Changing a nanobody against a MoaD/ThiS family protein

The target is a MoaD/ThiS family protein from an Anaerolineales bacterium: MKIKLFGNLRQKAGQAEWVASGNTLQEALDNLCAANESLRSAIFDNGALRPHIRVMVNGRDAELDQGLETSVAAGDQIAIFPPIAGG

The starting binder is this nanobody, numbered sequentially like the target: QVQLAETGGGLVQPGGARTLSCAASESISSMNALGWYRQAPGKPRELVAEIYIFGGIDYGDSLKGRFTISRDNAANTVNLQMNNLAPEDTALYYCNADRITPKGDYEYWGQGTQVTVSS

Computed backbone of the complex, before any changes:
């Protein structure tokens, strides 16, 4: 599946679009971070998503599904938005 | 096909202020991300500011406090207020929008508006 990075995540990674694999959102994000370790600390804190990181699967907020346990497939699109700046 | 048109560029004195505006040919209320990027000669394109559908805002690391992004859904525009401009802010400023649907991810760019801060 494709993962698109926004904001400072895009800039940190050096490119916006990535290809990842996995059967759950967590597995897909782990696969992404294995390919670019600088993203791991930007997205995760102790194995959980950092506060205010938002993830969408096919245009829908993953928190409205099963969060990191949301099922994903090869044709899906994932978008990761950086933590909201406090102003 | 969404078209983005930037306005507000031009020559500015150091310490000056300027507002850039980006008009979209379709409603911006459905865009997952709306923002501004800039590119100075010989440098890569860099994030200036982005606004997200869920209300979050992200600024380029060195630009906080001087630049403010806002959107006006009624006017169908995304605006960038730039204050205390310096020569290092000289760049071509691009409007960017991204719409994510079950069918695909659609990204749009304007042609850019030049901001030149005189030395």
């Amino acid at each position: 599946m494709k993962i698109k990075l926004f904001g400072n995540l895009r800039q940190k990674a050096g490119q916006a679009e990535w290809v990842a694999s996995g059967n759950t959102l967590q597995e897909a994000l782990d696969n992404l971070c294995a390919a670019n370790e600088s993203l791991r600390s930007a997205i995760f804190d102790n194995g959980a998503l950092r506060p205010h990181i938002r993830v969408m699967v096919n245009g829908r907020d993953a928190e409205l599904d099963q969060g990191l346990e949301t099922s994903v497939a090869a044709g899906d699109q994932i978008a990761i938005f950086p933590p909201i700046a406090g102003g | 096909q969404v078209q983005l048109a930037e306005t507000g560029g031009g020559l500015v004195q150091p310490g000056g202020a300027r507002t850039l505006s980006c008009a979209a040919s379709e409603s911006i209320s459905s865009m997952n991300a709306l923002g501004w990027y800039r590119q100075a000669p010989g440098k890569p394109r860099e994030l200036v500011a982005e606004i997200y559908i869920f209300g979050g805002i992200d600024y380029g690391d060195s630009l906080k406090g001087r630049f403010t992004i806002s959107r006006d859904n009624a006017a169908n525009t995304v605006n960038l207020q730039m204050n205390n401009l310096a020569p290092e802010d000289t760049a071509l400023y691009y409007c960017n929008a991204d719409r994510i649907t079950p069918k695909g991810d659609y990204e749009y760019w304007g042609q850019g508006t030049q901001v030149t801060v005189s030395s």

Every structure and binding outcome here comes from prediction rather than experiment.

The first design makes two changes, Y52D and E107R. In CDR2, Y52 rests against the target's F6, F81 and P82, while E107 in CDR3 forms salt bridges with its K4 and R10. Together the changes are predicted to weaken binding, so the starting nanobody remains the parent, the best design so far. D52 reaches only F81, and R107 puts a positive charge beside K4. Either the lost aromatic packing or the reversed charge could be responsible.

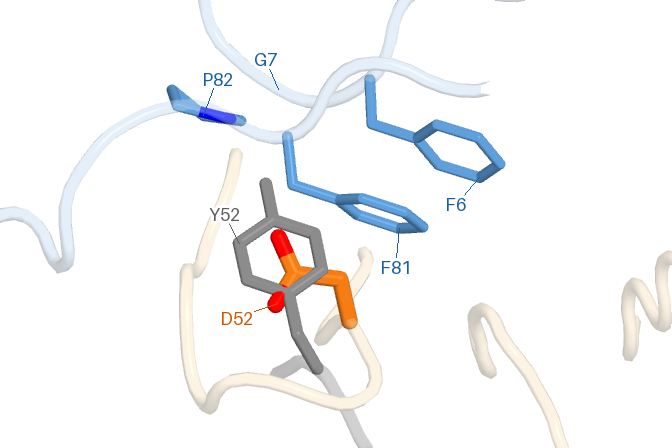
Y52D near the target's F6, G7, F81 and P82, with the old side chain in gray, the new one in orange and target residues in blue. These views use one predicted model apiece and draw its polar contacts as dashes; the text follows the consensus of the predictions, so the two can differ.

N32W changes a CDR1 residue that only grazes the target's M56 and F81. Here's the takeaway: predicted binding holds steady, and the parent stays. The tryptophan settles against both residues and the target's G59, but the binder's I100 loses its own contact with G59. One contact may simply be replacing another.

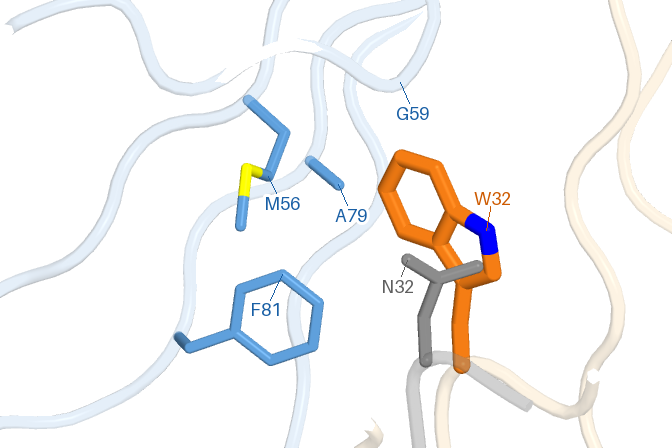
N32W with the target's M56, G59, A79 and F81.

E50 in CDR2 hydrogen bonds to the backbone of the target's G7. In the E50H variant, the modelled interaction is weakened, and the change is dropped. Histidine finds no steady partner, and the binder's L47 loses its contacts with the target's G7, N8 and Q11. New contacts elsewhere don't compensate, which suggests that the glutamate helps seat this part of the interface.

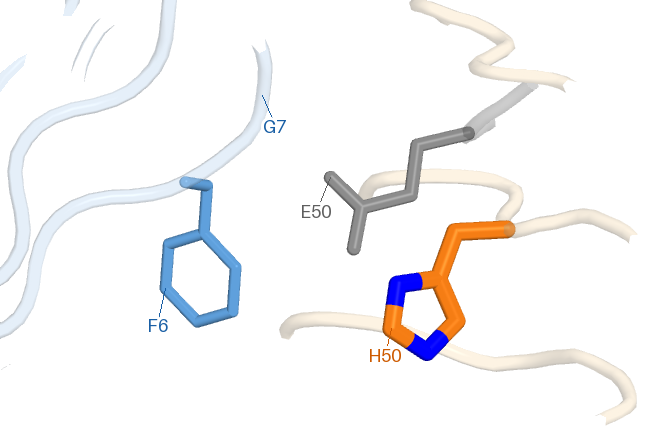
E50H with the target's F6 and G7.

Next come I57Q and D58I, both in CDR2. I57 makes a backbone-to-backbone hydrogen bond with the target's A85, while D58 hydrogen bonds to the target's N8 and lies against N8 and P82. The predicted effect is neutral, and neither change is kept. I58 preserves the packing, but the hydrogen bonds from both positions disappear. Added CDR3 contacts with the target's K4 and N58 may offset the loss.

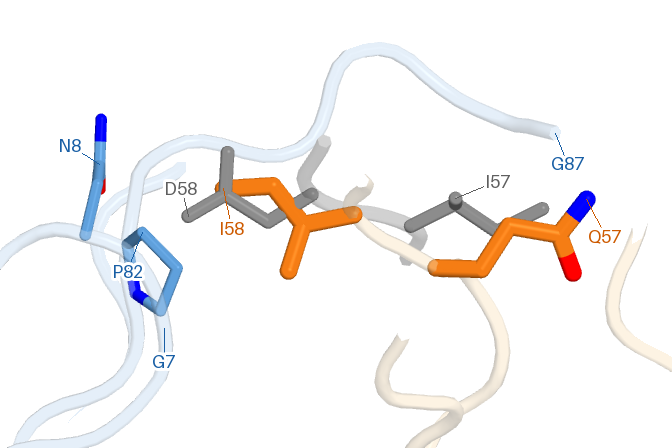
D58I and I57Q with the target's G7, N8, P82 and G87.

Another design pairs I57A with G104L. I57 has its backbone bond to the target's A85, and G104 in CDR3 just brushes the target's Q77. These changes are predicted to strengthen binding, and both enter the new parent. A57 loses the bond and only skims the target's I84, while L104 hardly engages Q77. The binder's Y52 trades the target's F6 for I84. The contacts don't explain the gain, and neither change can be credited alone.

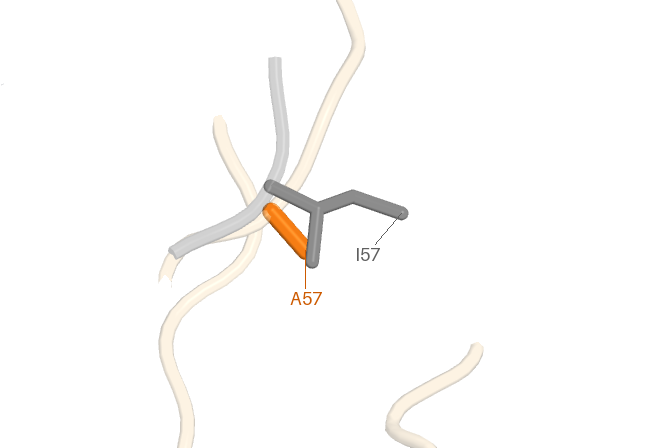
I57A, with no target residue close enough to be drawn.

G56F replaces a CDR2 glycine in faint contact with the target's I84. The takeaway is that predicted binding deteriorates sharply, so the glycine stays. The complex has no reliable modelled arrangement, leaving the cause uncertain. The ring may not fit, or the loop may need a backbone shape that glycine adopts more easily.

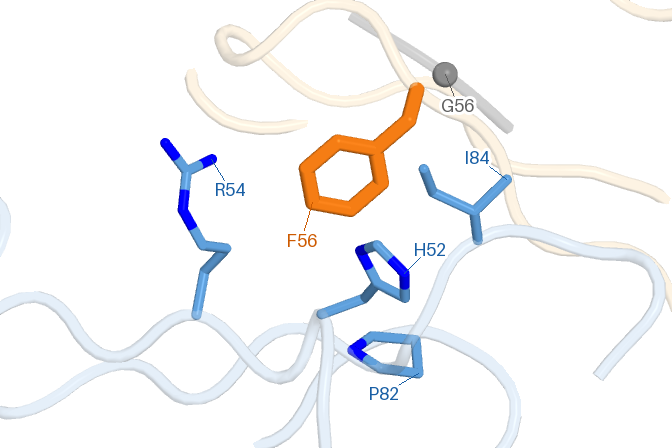
G56F with the target's H52, R54, P82 and I84.

The binder's Y59, in CDR2, hydrogen bonds through its backbone to the target's N8. In the Y59D variant, the modelled interaction is much weaker, and the parent is unchanged. D59 makes no lasting contact, and the binder's L47 and D58 also lose contacts with N8. Aspartate has the same backbone atoms, so the tyrosine side chain probably helps hold this stretch in position.

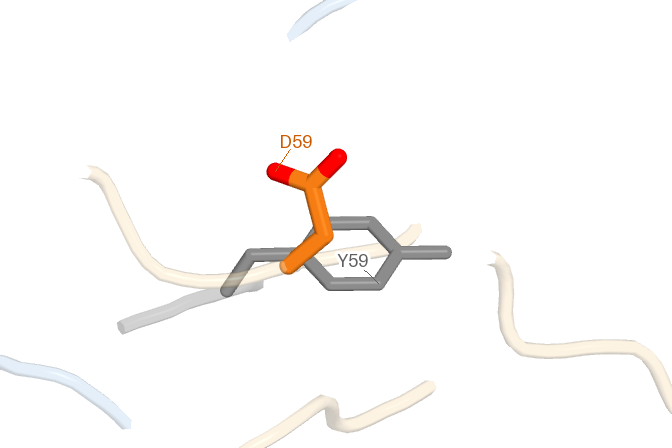
Y59D, with no target residue near enough to appear.

F54W enlarges a CDR2 ring that sits against the target's R54, F81 and I84. The predicted effect is favorable, and W54 is carried forward. It keeps R54 and F81, while the binder's D58 takes over the contact with I84. The broader indole plausibly offers a better surface to the arginine and phenylalanine, although it gains no new partner.

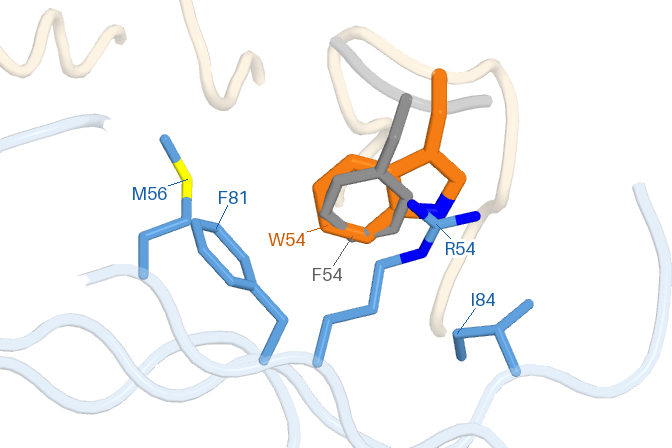
F54W with the target's R54, M56, F81 and I84.

A57V and P102L alter two lightly engaged positions: A57 skims the target's I84, and P102 in CDR3 skims its N58 and Q77. The pair is predicted to leave binding about as it is, and is not kept. Both new side chains remain marginal, which may be why little changes, even though the binder's K103 gains a salt bridge with the target's D76.

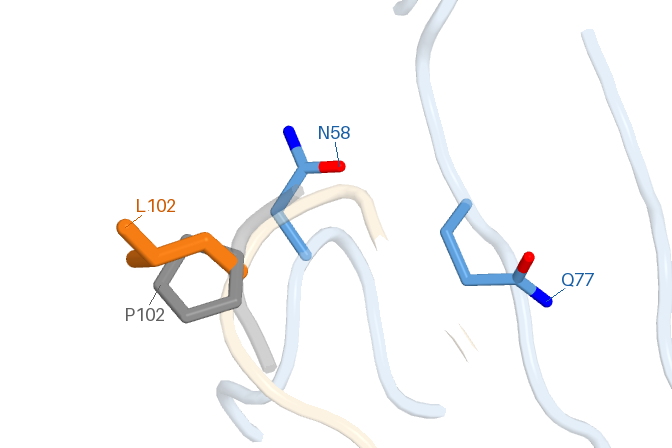
P102L with the target's N58 and Q77.

P102V changes the same proline by itself, again starting from faint contacts with the target's N58 and Q77. This time the takeaway is that predicted binding deteriorates, so proline stays. V102 grazes only N58, and the binder's D58 loses the target's I84. Valine branches close to the backbone and might sit awkwardly in this loop, but the contacts offer no clear explanation.

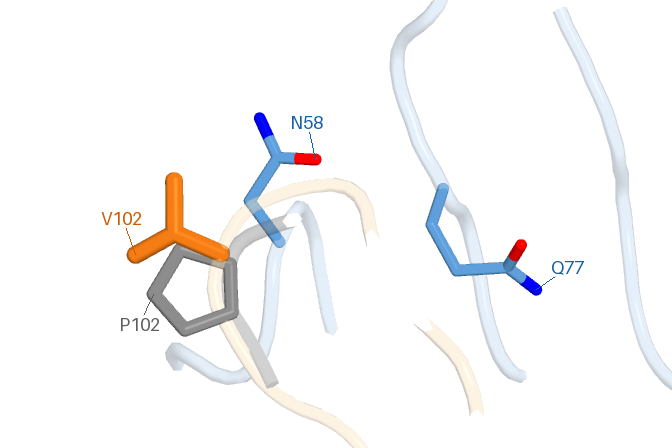
P102V with the target's N58 and Q77.

A57K puts a long, positive side chain where alanine just reaches the target's I84. In this variant the modelled interaction is weakened, and A57 is retained. Lysine finds no charged partner, and the neighboring D58 again loses its contact with I84. The added charge may disturb the loop while offering nothing in return.

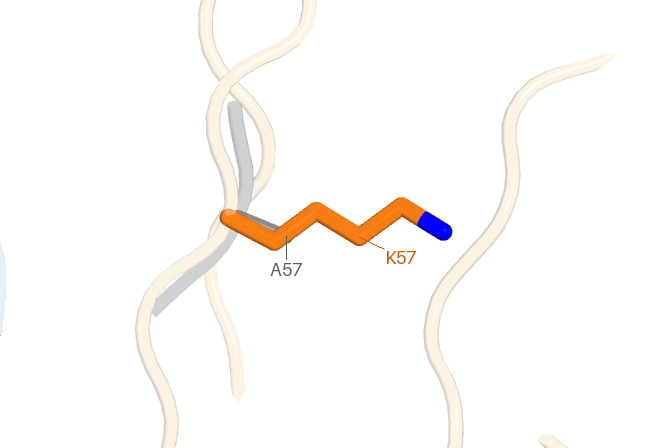
A57K, with no target residue within drawing range.

D105I changes a CDR3 aspartate that lies against the target's K4 and forms a salt bridge with it. D105 also makes a backbone hydrogen bond to the target's Q77 and sits near its negatively charged E17. The predicted effect is favorable, making this design the parent. I105 keeps the backbone bond and nestles against both K4 and Q77, while the binder's I100 moves from the target's F6 to M56 and F81. Packing along the lysine and glutamine side chains, with this position no longer repelling E17, seems worth more than the salt bridge.

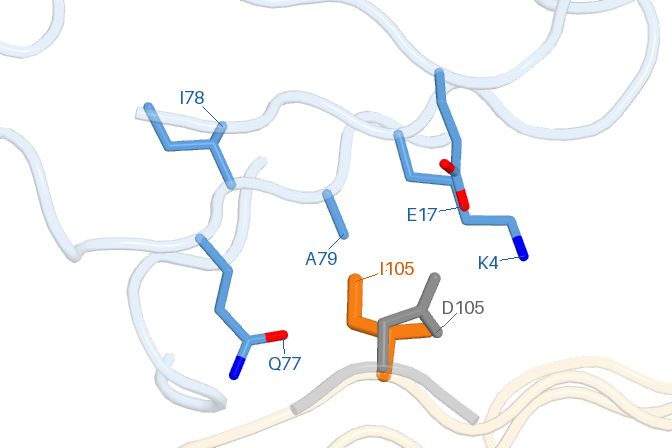
D105I with the target's K4, E17, Q77, I78 and A79.

In this parent, P102 makes a backbone hydrogen bond to the target's Q77. Changing it with P102S is predicted to leave binding much the same, and the parent stands. Serine only brushes the target's N58 and Q77. Neither the proline ring nor that bond appears essential, so the earlier valine result probably reflects something more specific than losing proline.

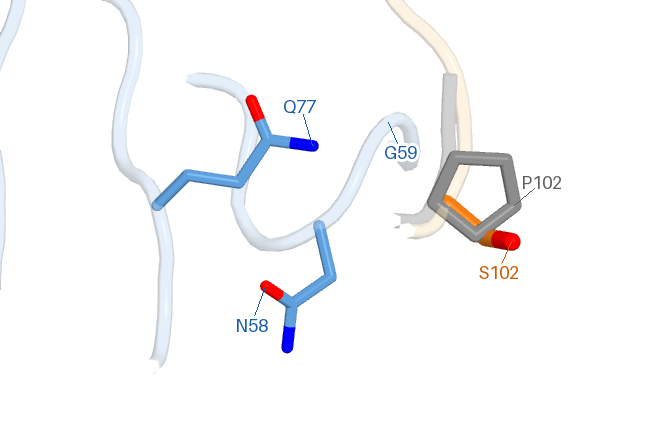
P102S with the target's N58, G59 and Q77.

Y52I and I100T come together in the next design. Y52 covers the target's F81 and P82, and I100 in CDR3 covers its M56 and F81. Here the takeaway is a steep fall in predicted binding, and both changes are dropped. No dependable structure emerges for the complex. Shrinking two side chains that share F81 could undermine the hydrophobic center of the interface, but their separate effects are unknown.

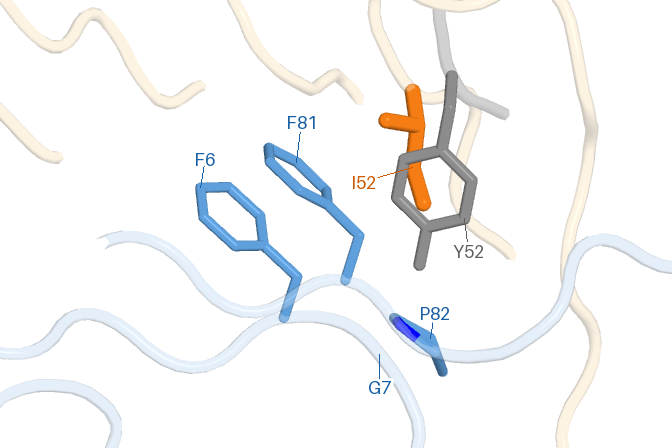
Y52I with the target's F6, G7, F81 and P82.

E50F returns to the glutamate that hydrogen bonds to the target's G7 backbone. In this variant the modelled interaction is greatly weakened, so E50 stays. Phenylalanine makes no steady contact, and the binder's I100 loses the target's M56. As with histidine, a ring appears to be a poor substitute for a flexible carboxylate reaching toward the target backbone.

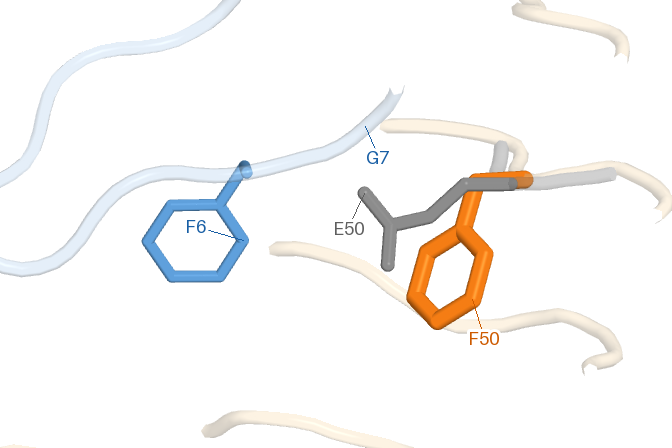
E50F with the target's F6 and G7.

D58E and E107D lengthen one acidic side chain and shorten another. D58 hydrogen bonds to the target's N8 and rests on N8 and P82, while E107 pairs with the target's K4 and lies near E17. The predicted effect is strongly unfavorable, and neither is kept. Yet E58 preserves the hydrogen bonds and packing, and D107 preserves the salt bridge. The contacts don't account for the drop, though side-chain length may matter at one or both positions.

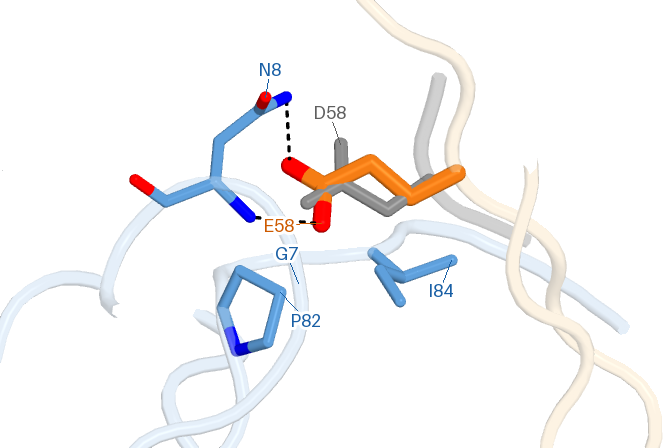
D58E with the target's G7, N8, P82 and I84.

D58H is combined with L104G, which restores the original glycine. D58 has its contacts with the target's N8 and P82, while L104 only grazes Q77. The two changes are predicted to weaken binding and are set aside. H58 bonds to the backbone of the target's N8 and P83 but misses the N8 side chain, and the binder's L47 loses the target's N8 and Q11. That rearrangement, the missing leucine or both could be the cause.

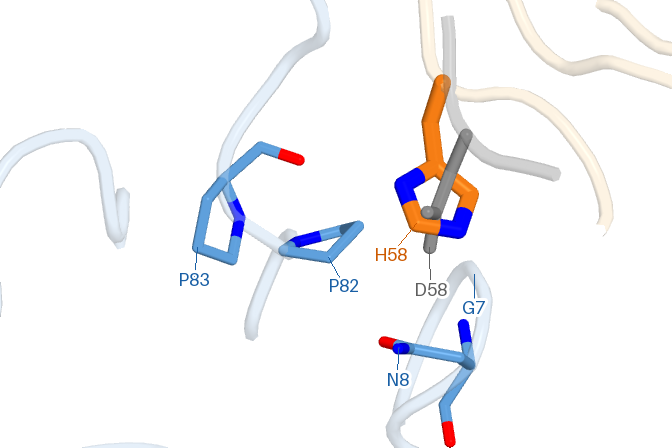
D58H with the target's G7, N8, P82 and P83.

I100N swaps the isoleucine lying on the target's M56 and F81 for a polar residue of similar size. The takeaway: predicted binding deteriorates badly, and I100 is retained. Asparagine leaves both partners and only skims the target's G59, while the binder's Y37 loses its hydrogen bond to the target's R10. An amide is probably a poor match for this greasy patch.

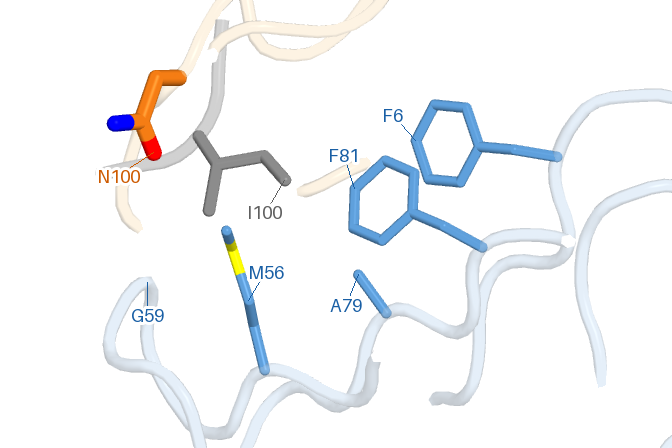
I100N with the target's F6, M56, G59, A79 and F81.

The best design overall carries F54W, I57A, G104L and D105I. It is predicted to bind far better than the starting nanobody, with a confidently modelled interface: QVQLAETGGGLVQPGGARTLSCAASESISSMNALGWYRQAPGKPRELVAEIYIWGGADYGDSLKGRFTISRDNAANTVNLQMNNLAPEDTALYYCNADRITPKLIYEYWGQGTQVTVSS

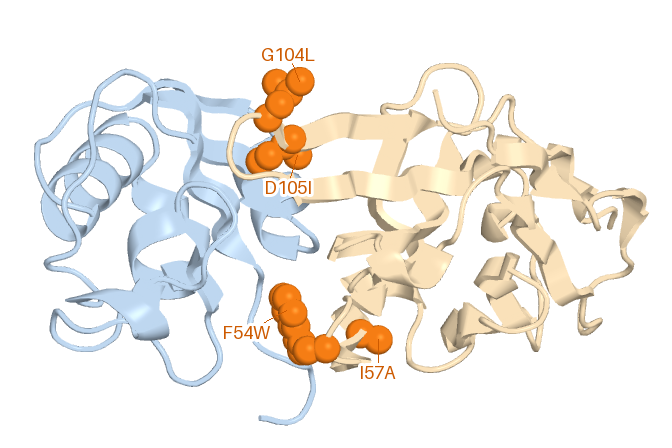
The whole final complex, with the target in pale blue, the binder in pale orange and side chains that differ from the start as orange spheres.

The predictions favor a binder that covers the target's hydrophobic F6, M56, F81 and P82. Here A33 and D98 meet F6, Y52 and a nonpolar I100 share F81, and tryptophan at binder position 54 does better than phenylalanine against the target's R54 and F81. Near the target's K4 and Q77, they favor isoleucine over aspartate at binder position 105, with D98 and E107 supplying salt bridges to K4 and the CDR3 backbone bonding to Q77.

Around the target's G7 and N8, the predictions favor keeping the binder's E50 and Y59. D58 is also a reasonable residue to keep, though it is never changed alone. The framework contributes too, with L47 on the target's G7, N8 and Q11, and Y37 and W109 on its R10. Binder positions 32 and 102 allow some variation without a predicted gain, while A57 and L104 are supported as a pair.

The changes to avoid, by these predictions, are rings at binder positions 50 and 56, lysine at 57, aspartate at 59, asparagine at 100 and valine at 102. Designs that lose the aromatic ring at 52 or alter E107 also fare poorly, though always alongside another change. Even keeping both charges, as D58E with E107D does, is not enough to preserve predicted binding.